The target is a pseudouridine synthase RsuA/RluA-like domain-containing protein, from a family of enzymes that convert uridine in RNA to pseudouridine. The binding site lies mostly on strands and loops, with a hydrophobic stretch beside a cluster of polar and charged side chains.

Target sequence: MFREQRGDKRYLALVPGIWKEKSLQVTLPLYKYLTPEGERRVRIAKGRDLQSPEVKPAETHFRLKQQYPGYALVEARLKTGRTHQIRVHLAALGYPIIGDDKYGDFALNKSLATSRRLERMFLHAVSMRCKHPVSGDPLAIEAPLPDALASFLHAIESDKP

The starting design is a helical minibinder of 63 residues: MRKLTKEELEKIREKAKRKVLSEMGHSEENAKDPAQVLANQDMIDELYEILVKYYEETGLTNI

Backbone model:
């Protein structure tokens, strides 16, 4: 019963470049830390990080949904739900999420905000199965892409490789 | 079927927000990141509508 719900949390993300694997499993653990400015951030745990109680196991499964000229639309299925997990896992793979203001390619994001009016992170929760928070009954929720993201995909679809 | 007050609707929206964020990537830290909230906003809105109907149909007042 509970195990059947682990793979039912999905996002769509858009990343730059060519996605080379049909599907990909990432199990890199995550480490939460404070920047010198006092902002909480997350990175892939390494070295001495691995001994900290702030290190958490994390697992994300990625599947290519559509390859566009210069961009890949990927589905992320969460096995765990750690802070900024998808954003950090994708950045570590060399596929920073388009429009991500913390872990992304900031120069590219600025260019796309100007040239194509994308002024948000291209990350969107599309489906979730959970229990109704009052009744406890099984619940499945789906959310289609908002117009801003769907329009962006339509615009890049005709780009040449 | 009862009419919900503005205060009750606000409570239901917060309940939906916390539930979705907990299920999809947890923590108050995500709730303080506007980009992360926006990534989940349509899911939050869907759960909000489900909960509003639930309270309207059941008549429950303890939100």
């Amino acid at each position: 019963m509970f195990r059947e719900q682990r793979g039912d949390k999905r996002y769509l993300a858009l990343v730059p470049g060519i996605w080379k694997e049909k599907s990909l499993q990432v199990t890199l653990p995550l480490y939460k830390y404070l920047t010198p400015e006092g902002e909480r951030r997350v990175r892939i745990a390494k070295g001495r990080d691995l001994q900290s109680p702030e290190v958490k196991p994390a697992e994300t499964h990625f599947r290519l949904k559509q390859q566009y000229p210069g961009y890949a639309l990927v589905e992320a299925r969460l096995k765990t739900g750690r802070t900024h997990q998808i954003r950090v896992h994708l950045a570590a793979l060399g596929y920073p999420i388009i429009g991500d203001d913390k872990y992304g390619d900031f120069a590219l994001n600025k260019s796309l905000a100007t040239s194509r009016r994308l002024e948000r992170m291209f990350l969107h929760a599309v489906s979730m199965r959970c229990k109704h928070p009052v009744s406890g009954d099984p619940l499945a929720i789906e959310a289609p892409l908002p117009d801003a993201l769907a329009s962006f995909l339509h615009a890049i679809e005709s780009d040449k490789p | 079927m009862r009419k919900l007050t503005k205060e009750e609707l606000e409570k239901i929206r917060e309940k939906a927000k916390r539930k979705v964020l907990s299920e999809m990537g947890h923590s108050e830290e995500n709730a303080k990141d506007p980009a992360q909230v926006l990534a989940n906003q349509d899911m939050i809105d869907e759960l909000y509508e489900i909960l509003v109907k639930y309270y309207e149909e059941t008549g429950l007042t303890n939100i």

The binder's third helix lies along target residues A125 to M128, I141 and the H132 to S135 loop. Its first helix meets target K9, Y11 and C130, while its second helix and the following loop face target K32, T83 and R87. Every structure and every effect on binding here comes from computer prediction, not measurement. Each trial makes changes to the parent sequence, the best binder so far.

What does H26Y do to a binder loop residue that only grazes target G81, R82 and T83?

Prediction: The variant is a far poorer predicted binder. It adopts a different pose, with Y26 against target R120 and hydrogen bonded to H124. The larger ring may favor this other placement at the expense of the original interface.

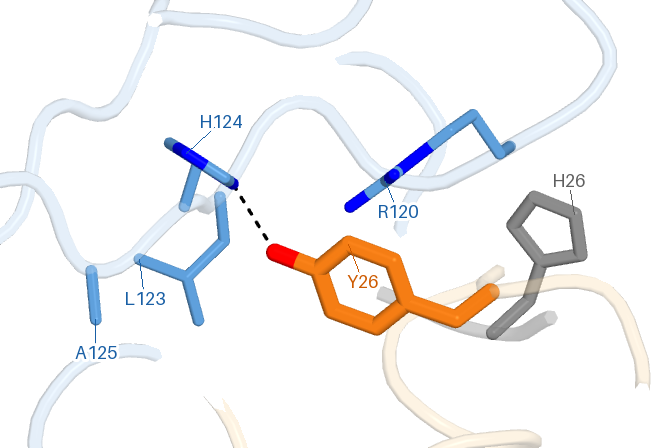
H26Y near target R120 and H124, with the parent overlaid on the new pose, the old side chain gray, the new one orange and target residues blue. Dashes in these pictures mark polar contacts in a single prediction; the description keeps to bonds found in a majority of the models.

Binder K19 rests on target C130 and P133 and hydrogen bonds to the K131 backbone, L47 touches target I141, and L51 touches target H132 and P133. How does K19G + L47M + L51Y fare?

Prediction: These changes are predicted to diminish binding sharply. The binder cannot be placed reliably, so its new contacts are unknown. Glycine removes a side chain and tends to loosen helices, while tyrosine may crowd the target loop, but the effects cannot be separated here.

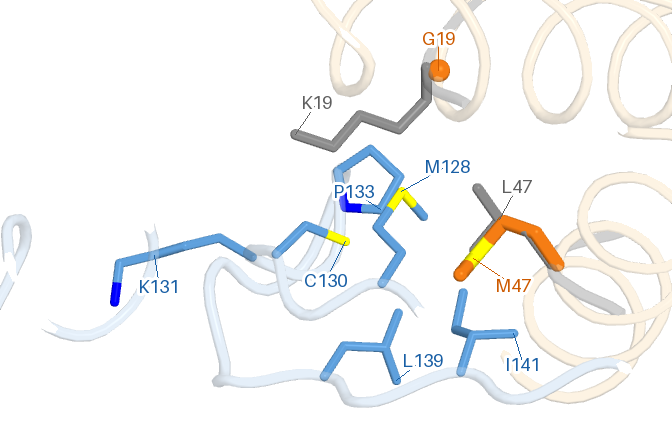
L47M and K19G, overlaid on the parent's pose, near target C130, P133 and I141.

What about Q36L + I50D + Y54F? In the parent sequence, Q36 hydrogen bonds to target R87, I50 sits on target L139 and I141, and Y54 covers target H132, V134 and S135.

Prediction: This is a much poorer predicted binder, with no dependable pose. Aspartate would put a charge against a hydrophobic patch, and leucine cannot make glutamine's hydrogen bond. Either could contribute.

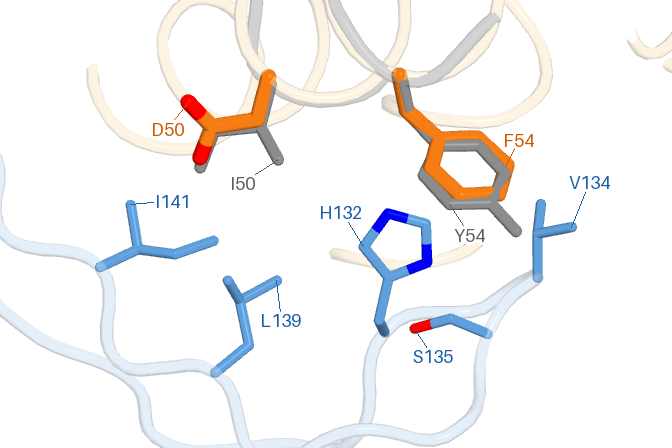
Y54F and I50D, overlaid on the parent's pose, near target H132, V134, L139 and I141.

Binder K15 brushes target V134, Y55 leans on that same valine, and K19 contacts target C130, K131 and P133. What follows from K15L + K19Y + Y55F?

Prediction: Binding is predicted to diminish greatly, and the arrangement of the complex becomes uncertain. Replacing K19, which offers both a slender chain for packing and a hydrogen bond donor, is one possible cause.

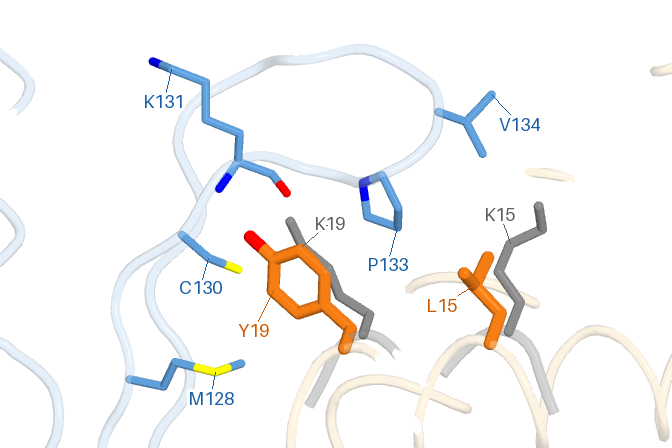
K19Y and K15L, overlaid on the parent's pose, near target C130, K131, P133 and V134.

How does the interface respond to M24W + G25N + Y54M? Binder M24 nestles against target K9, Y11 and M128, G25 skims target G81 to T83, and Y54 lies on target H132, V134 and S135.

Prediction: Predicted binding is about the same, so the parent sequence stays. W24 keeps target K9 but trades Y11 and M128 for L78 and G81. N25 also meets target G81, and M54 retains target H132 and V134. The gains and losses may roughly cancel.

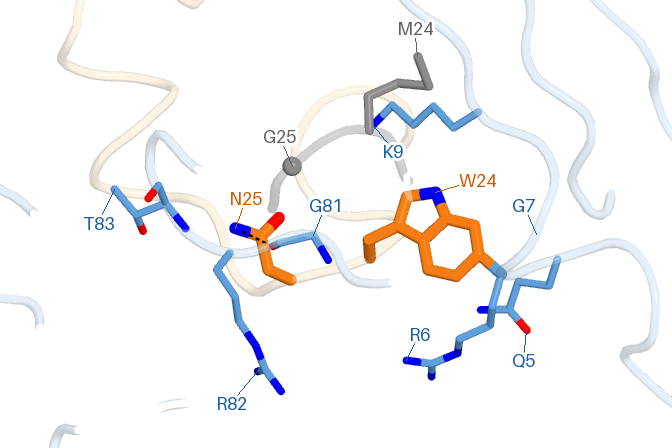
M24W and G25N near target K9 and G81, with the parent overlaid on the new pose.

Binder K19 holds target C130, K131 and P133, L51 meets target H132 and P133, and L60 just reaches target V134. What happens with K19E + L51K + L60I?

Prediction: The result is a far poorer predicted binder that lacks a reliable placement. A reversed charge at 19 and a new charge at 51 may both sit badly around target P133, though neither is tested alone.

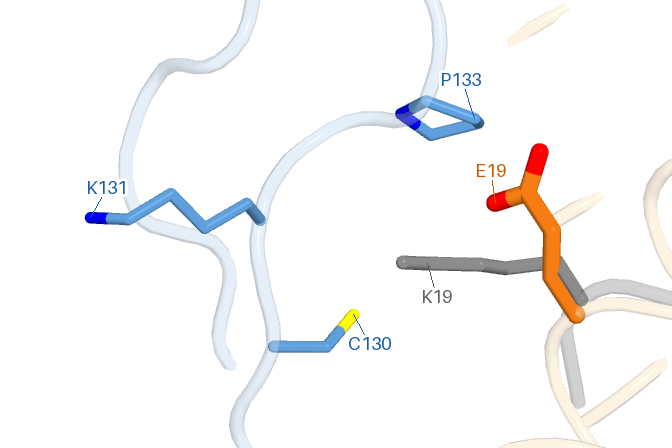
K19E, overlaid on the parent's pose, near target C130, K131 and P133.

What is the effect of Y54L, replacing the binder ring that spans target H132, V134 and S135?

Prediction: Y54L is predicted to boost binding, and the variant becomes the parent sequence. L54 touches only target V134. Elsewhere, binder E29 gains a hydrogen bond to target T83 as binder S27 loses one, and binder D42 reaches target P146. The reduced local contact does not explain the gain, which may reflect a small resettling of the binder.

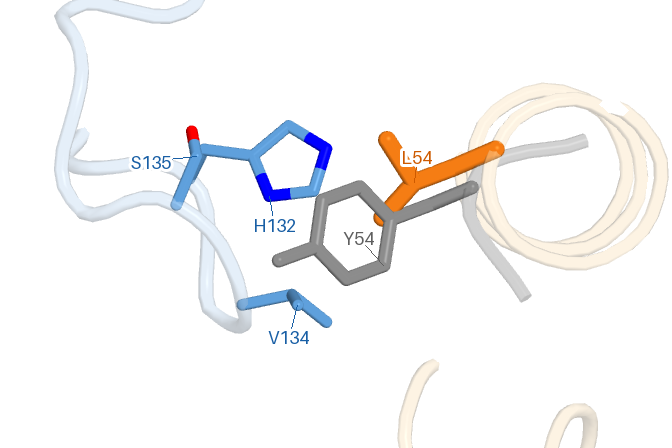
Y54L beside target H132, V134 and S135.

Binder A35, in the third helix, touches target M121. Does A35D make a difference?

Prediction: Binding is predicted to stay about level, and the change is not kept. D35 lies near the like charge of target D101, while binder Q36 gains contact with target H84. Nearby target R87 and K102 may offset the repulsion.

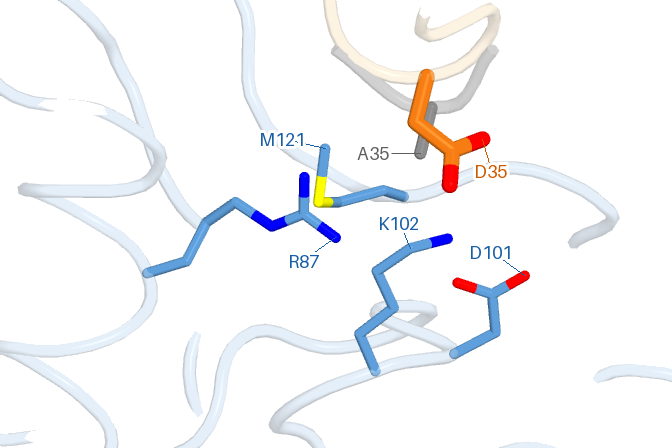
A35D among target R87, D101, K102 and M121.

And L38M, where the binder's leucine lies against target R120?

Prediction: The variant is a comparable predicted binder and is set aside. M38 also rests on target R120, suggesting that either aliphatic side chain can serve here.

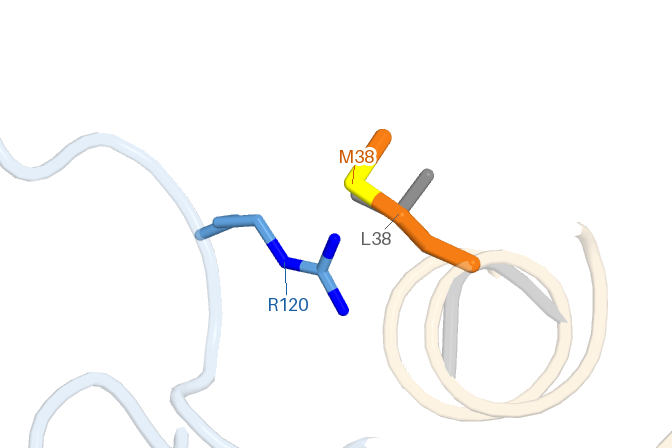
L38M next to target R120.

Binder L51 now contacts just target P133. What does L51Y do on its own?

Prediction: It is predicted to diminish binding severely, leaving no trustworthy pose. There is probably too little room for tyrosine against this loop. L51Y could therefore account for the earlier K19G + L47M + L51Y result, although that does not clear the other changes.

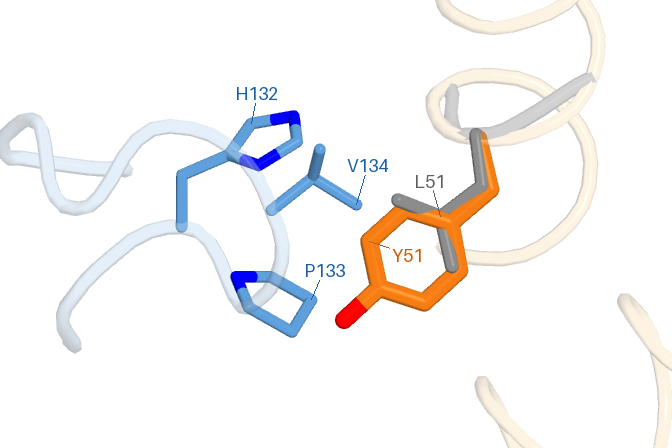
L51Y, overlaid on the parent's pose, near target H132, P133 and V134.

How does E46I play out, given that the binder's glutamate sits on target I141 and A143?

Prediction: Predicted binding hardly moves, and the parent sequence is retained. I46 touches the same hydrophobic pair, which should suit it, but contacts from binder D42 to target P146 and binder E29 to target T83 are lost or reduced, perhaps offsetting any benefit.

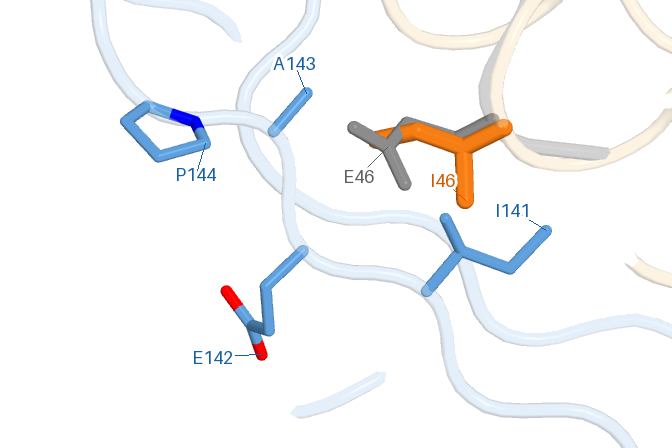
E46I beside target I141 and A143.

Binder E29 forms salt bridges with target K32 and R40 and a hydrogen bond with T83. Binder H26 lightly touches target G81 and T83, and A35 meets target M121. What comes of H26L + E29V + A35K?

Prediction: Together they make a much poorer predicted binder. K35 gains a salt bridge to target D101, but L26 only grazes target Y11, and V29 scarcely reaches target R40. The new ion pair probably cannot make up for the lost polar network around E29.

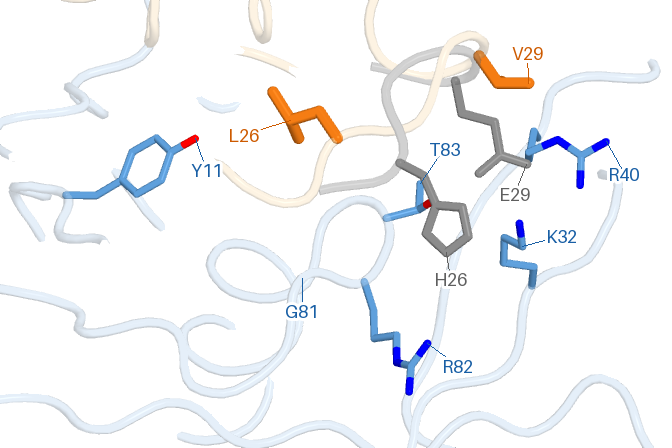
E29V and H26L near target Y11, K32, R40 and T83.

Binder M24 contacts target K9, Y11 and M128, E46 contacts target I141 and A143, and L54 contacts target V134. Where does M24F + E46I + L54Y lead?

Prediction: This is a better predicted binder, and it becomes the parent sequence. F24 keeps methionine's partners and adds target R10 and A125. I46 holds the same pair as before, and the restored Y54 regains target H132 and S135. Binder V20 now meets target M128, and binder Q36 hydrogen bonds to target Y11. A snug fit for the flat phenyl ring is a plausible explanation, since E46I alone is neutral and L54Y undoes an earlier gain, but M24F is not tested by itself.

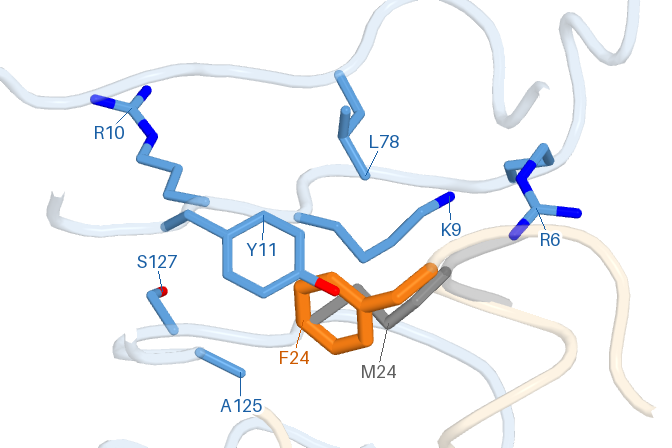
M24F among target K9, R10, Y11 and A125.

What does F24H + L38Y + I46A bring? Binder F24 sits among target K9 to Y11, A125 and M128, L38 rests on target R120, and I46 on target I141 and A143.

Prediction: The combination is predicted to diminish binding steeply. H24 touches target K9, Y11 and L78 but leaves R10, A125 and M128, while Y38 and A46 make only glancing contact. Binder E23 also loses its salt bridge to target K9. Looser packing at several places is the likely cost.

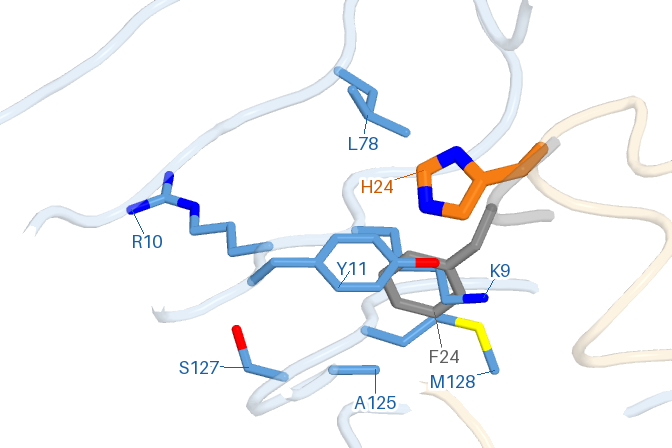
F24H near target K9, Y11, L78 and M128.

What if F24Y simply adds a hydroxyl to the binder ring lodged against target K9 to Y11, A125 and M128?

Prediction: The tyrosine version is a poorer predicted binder. Y24 keeps most of the packing and hydrogen bonds to the target backbone at R10 and S127. However, binder E29 loses its hydrogen bond to target T83, and binder D33 its salt bridge to target K102. The new bonds may not repay the cost of stripping water from the hydroxyl and shifting the binder.

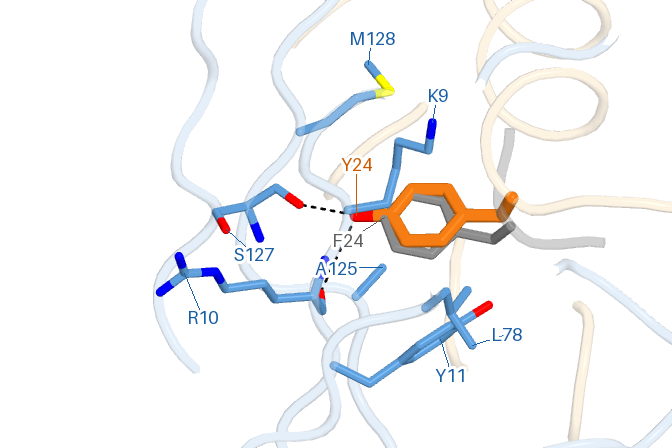
F24Y near target R10, Y11, S127 and M128.

Binder E23, in the first helix, lies against target K9, M128 and C130 and forms a salt bridge with that lysine. How does E23P compare?

Prediction: E23P is predicted to diminish binding and is not kept. P23 touches target G81 instead, and neighboring F24 loses target K9 and Y11. Proline lacks both the charge and a backbone NH, so it probably distorts the helix as well as removing the salt bridge.

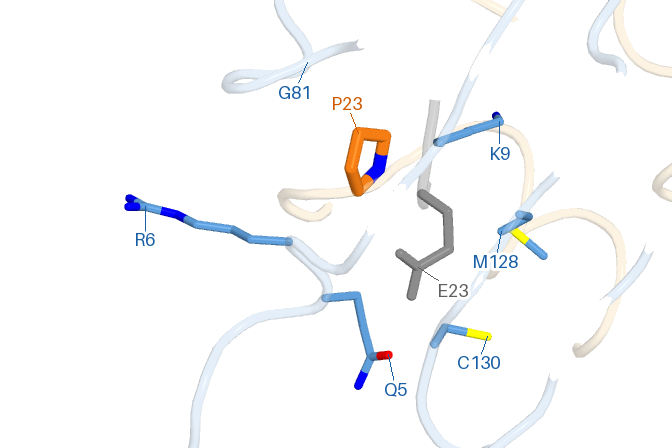
E23P near target K9, G81, M128 and C130.

The best design overall differs from the start by M24F + E46I, with position 54 back to tyrosine. It is a far better predicted binder than the starting design, and its interface is modelled with confidence.

Final sequence: MRKLTKEELEKIREKAKRKVLSEFGHSEENAKDPAQVLANQDMIDILYEILVKYYEETGLTNI

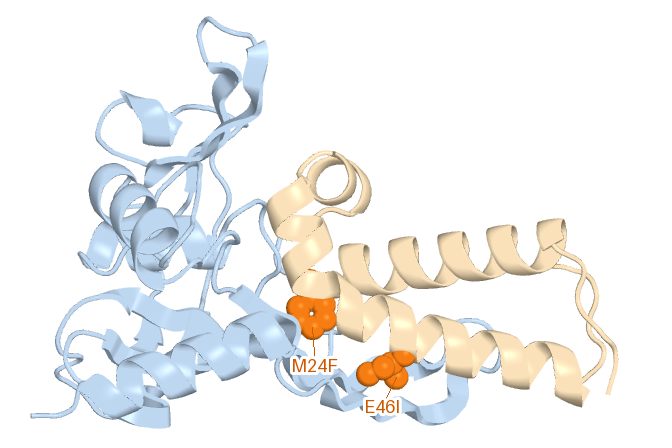
The final complex, with the target pale blue, the binder pale orange and the M24F and E46I side chains as orange spheres.

The predictions favor a binder that combines close hydrophobic packing with a few polar anchors. At binder position 24, the best design sets phenylalanine against target K9 to Y11, A125 and M128, where tyrosine does less well. Along the third helix, M43, I46, L47 and I50 supply nonpolar side chains around target I141, and L51, Y54 and Y55 cover the target loop at P133 and V134. There is some latitude: position 35 accepts aspartate, 38 methionine and 46 glutamate, and leucine at 54 helps in the starting background.

On the polar side, the predictions favor keeping binder K19 by the target K131 backbone, acidic E23, E29 and D33 opposite target K9, K32 and R87, and the amides of Q36 and N40 beside target Y11. They argue against tyrosine at binder positions 26 and 51 and proline at 23. Less certainly, because the evidence comes from combined changes, they also argue against replacing K19 or E29 and against putting a charge at 50 or 51.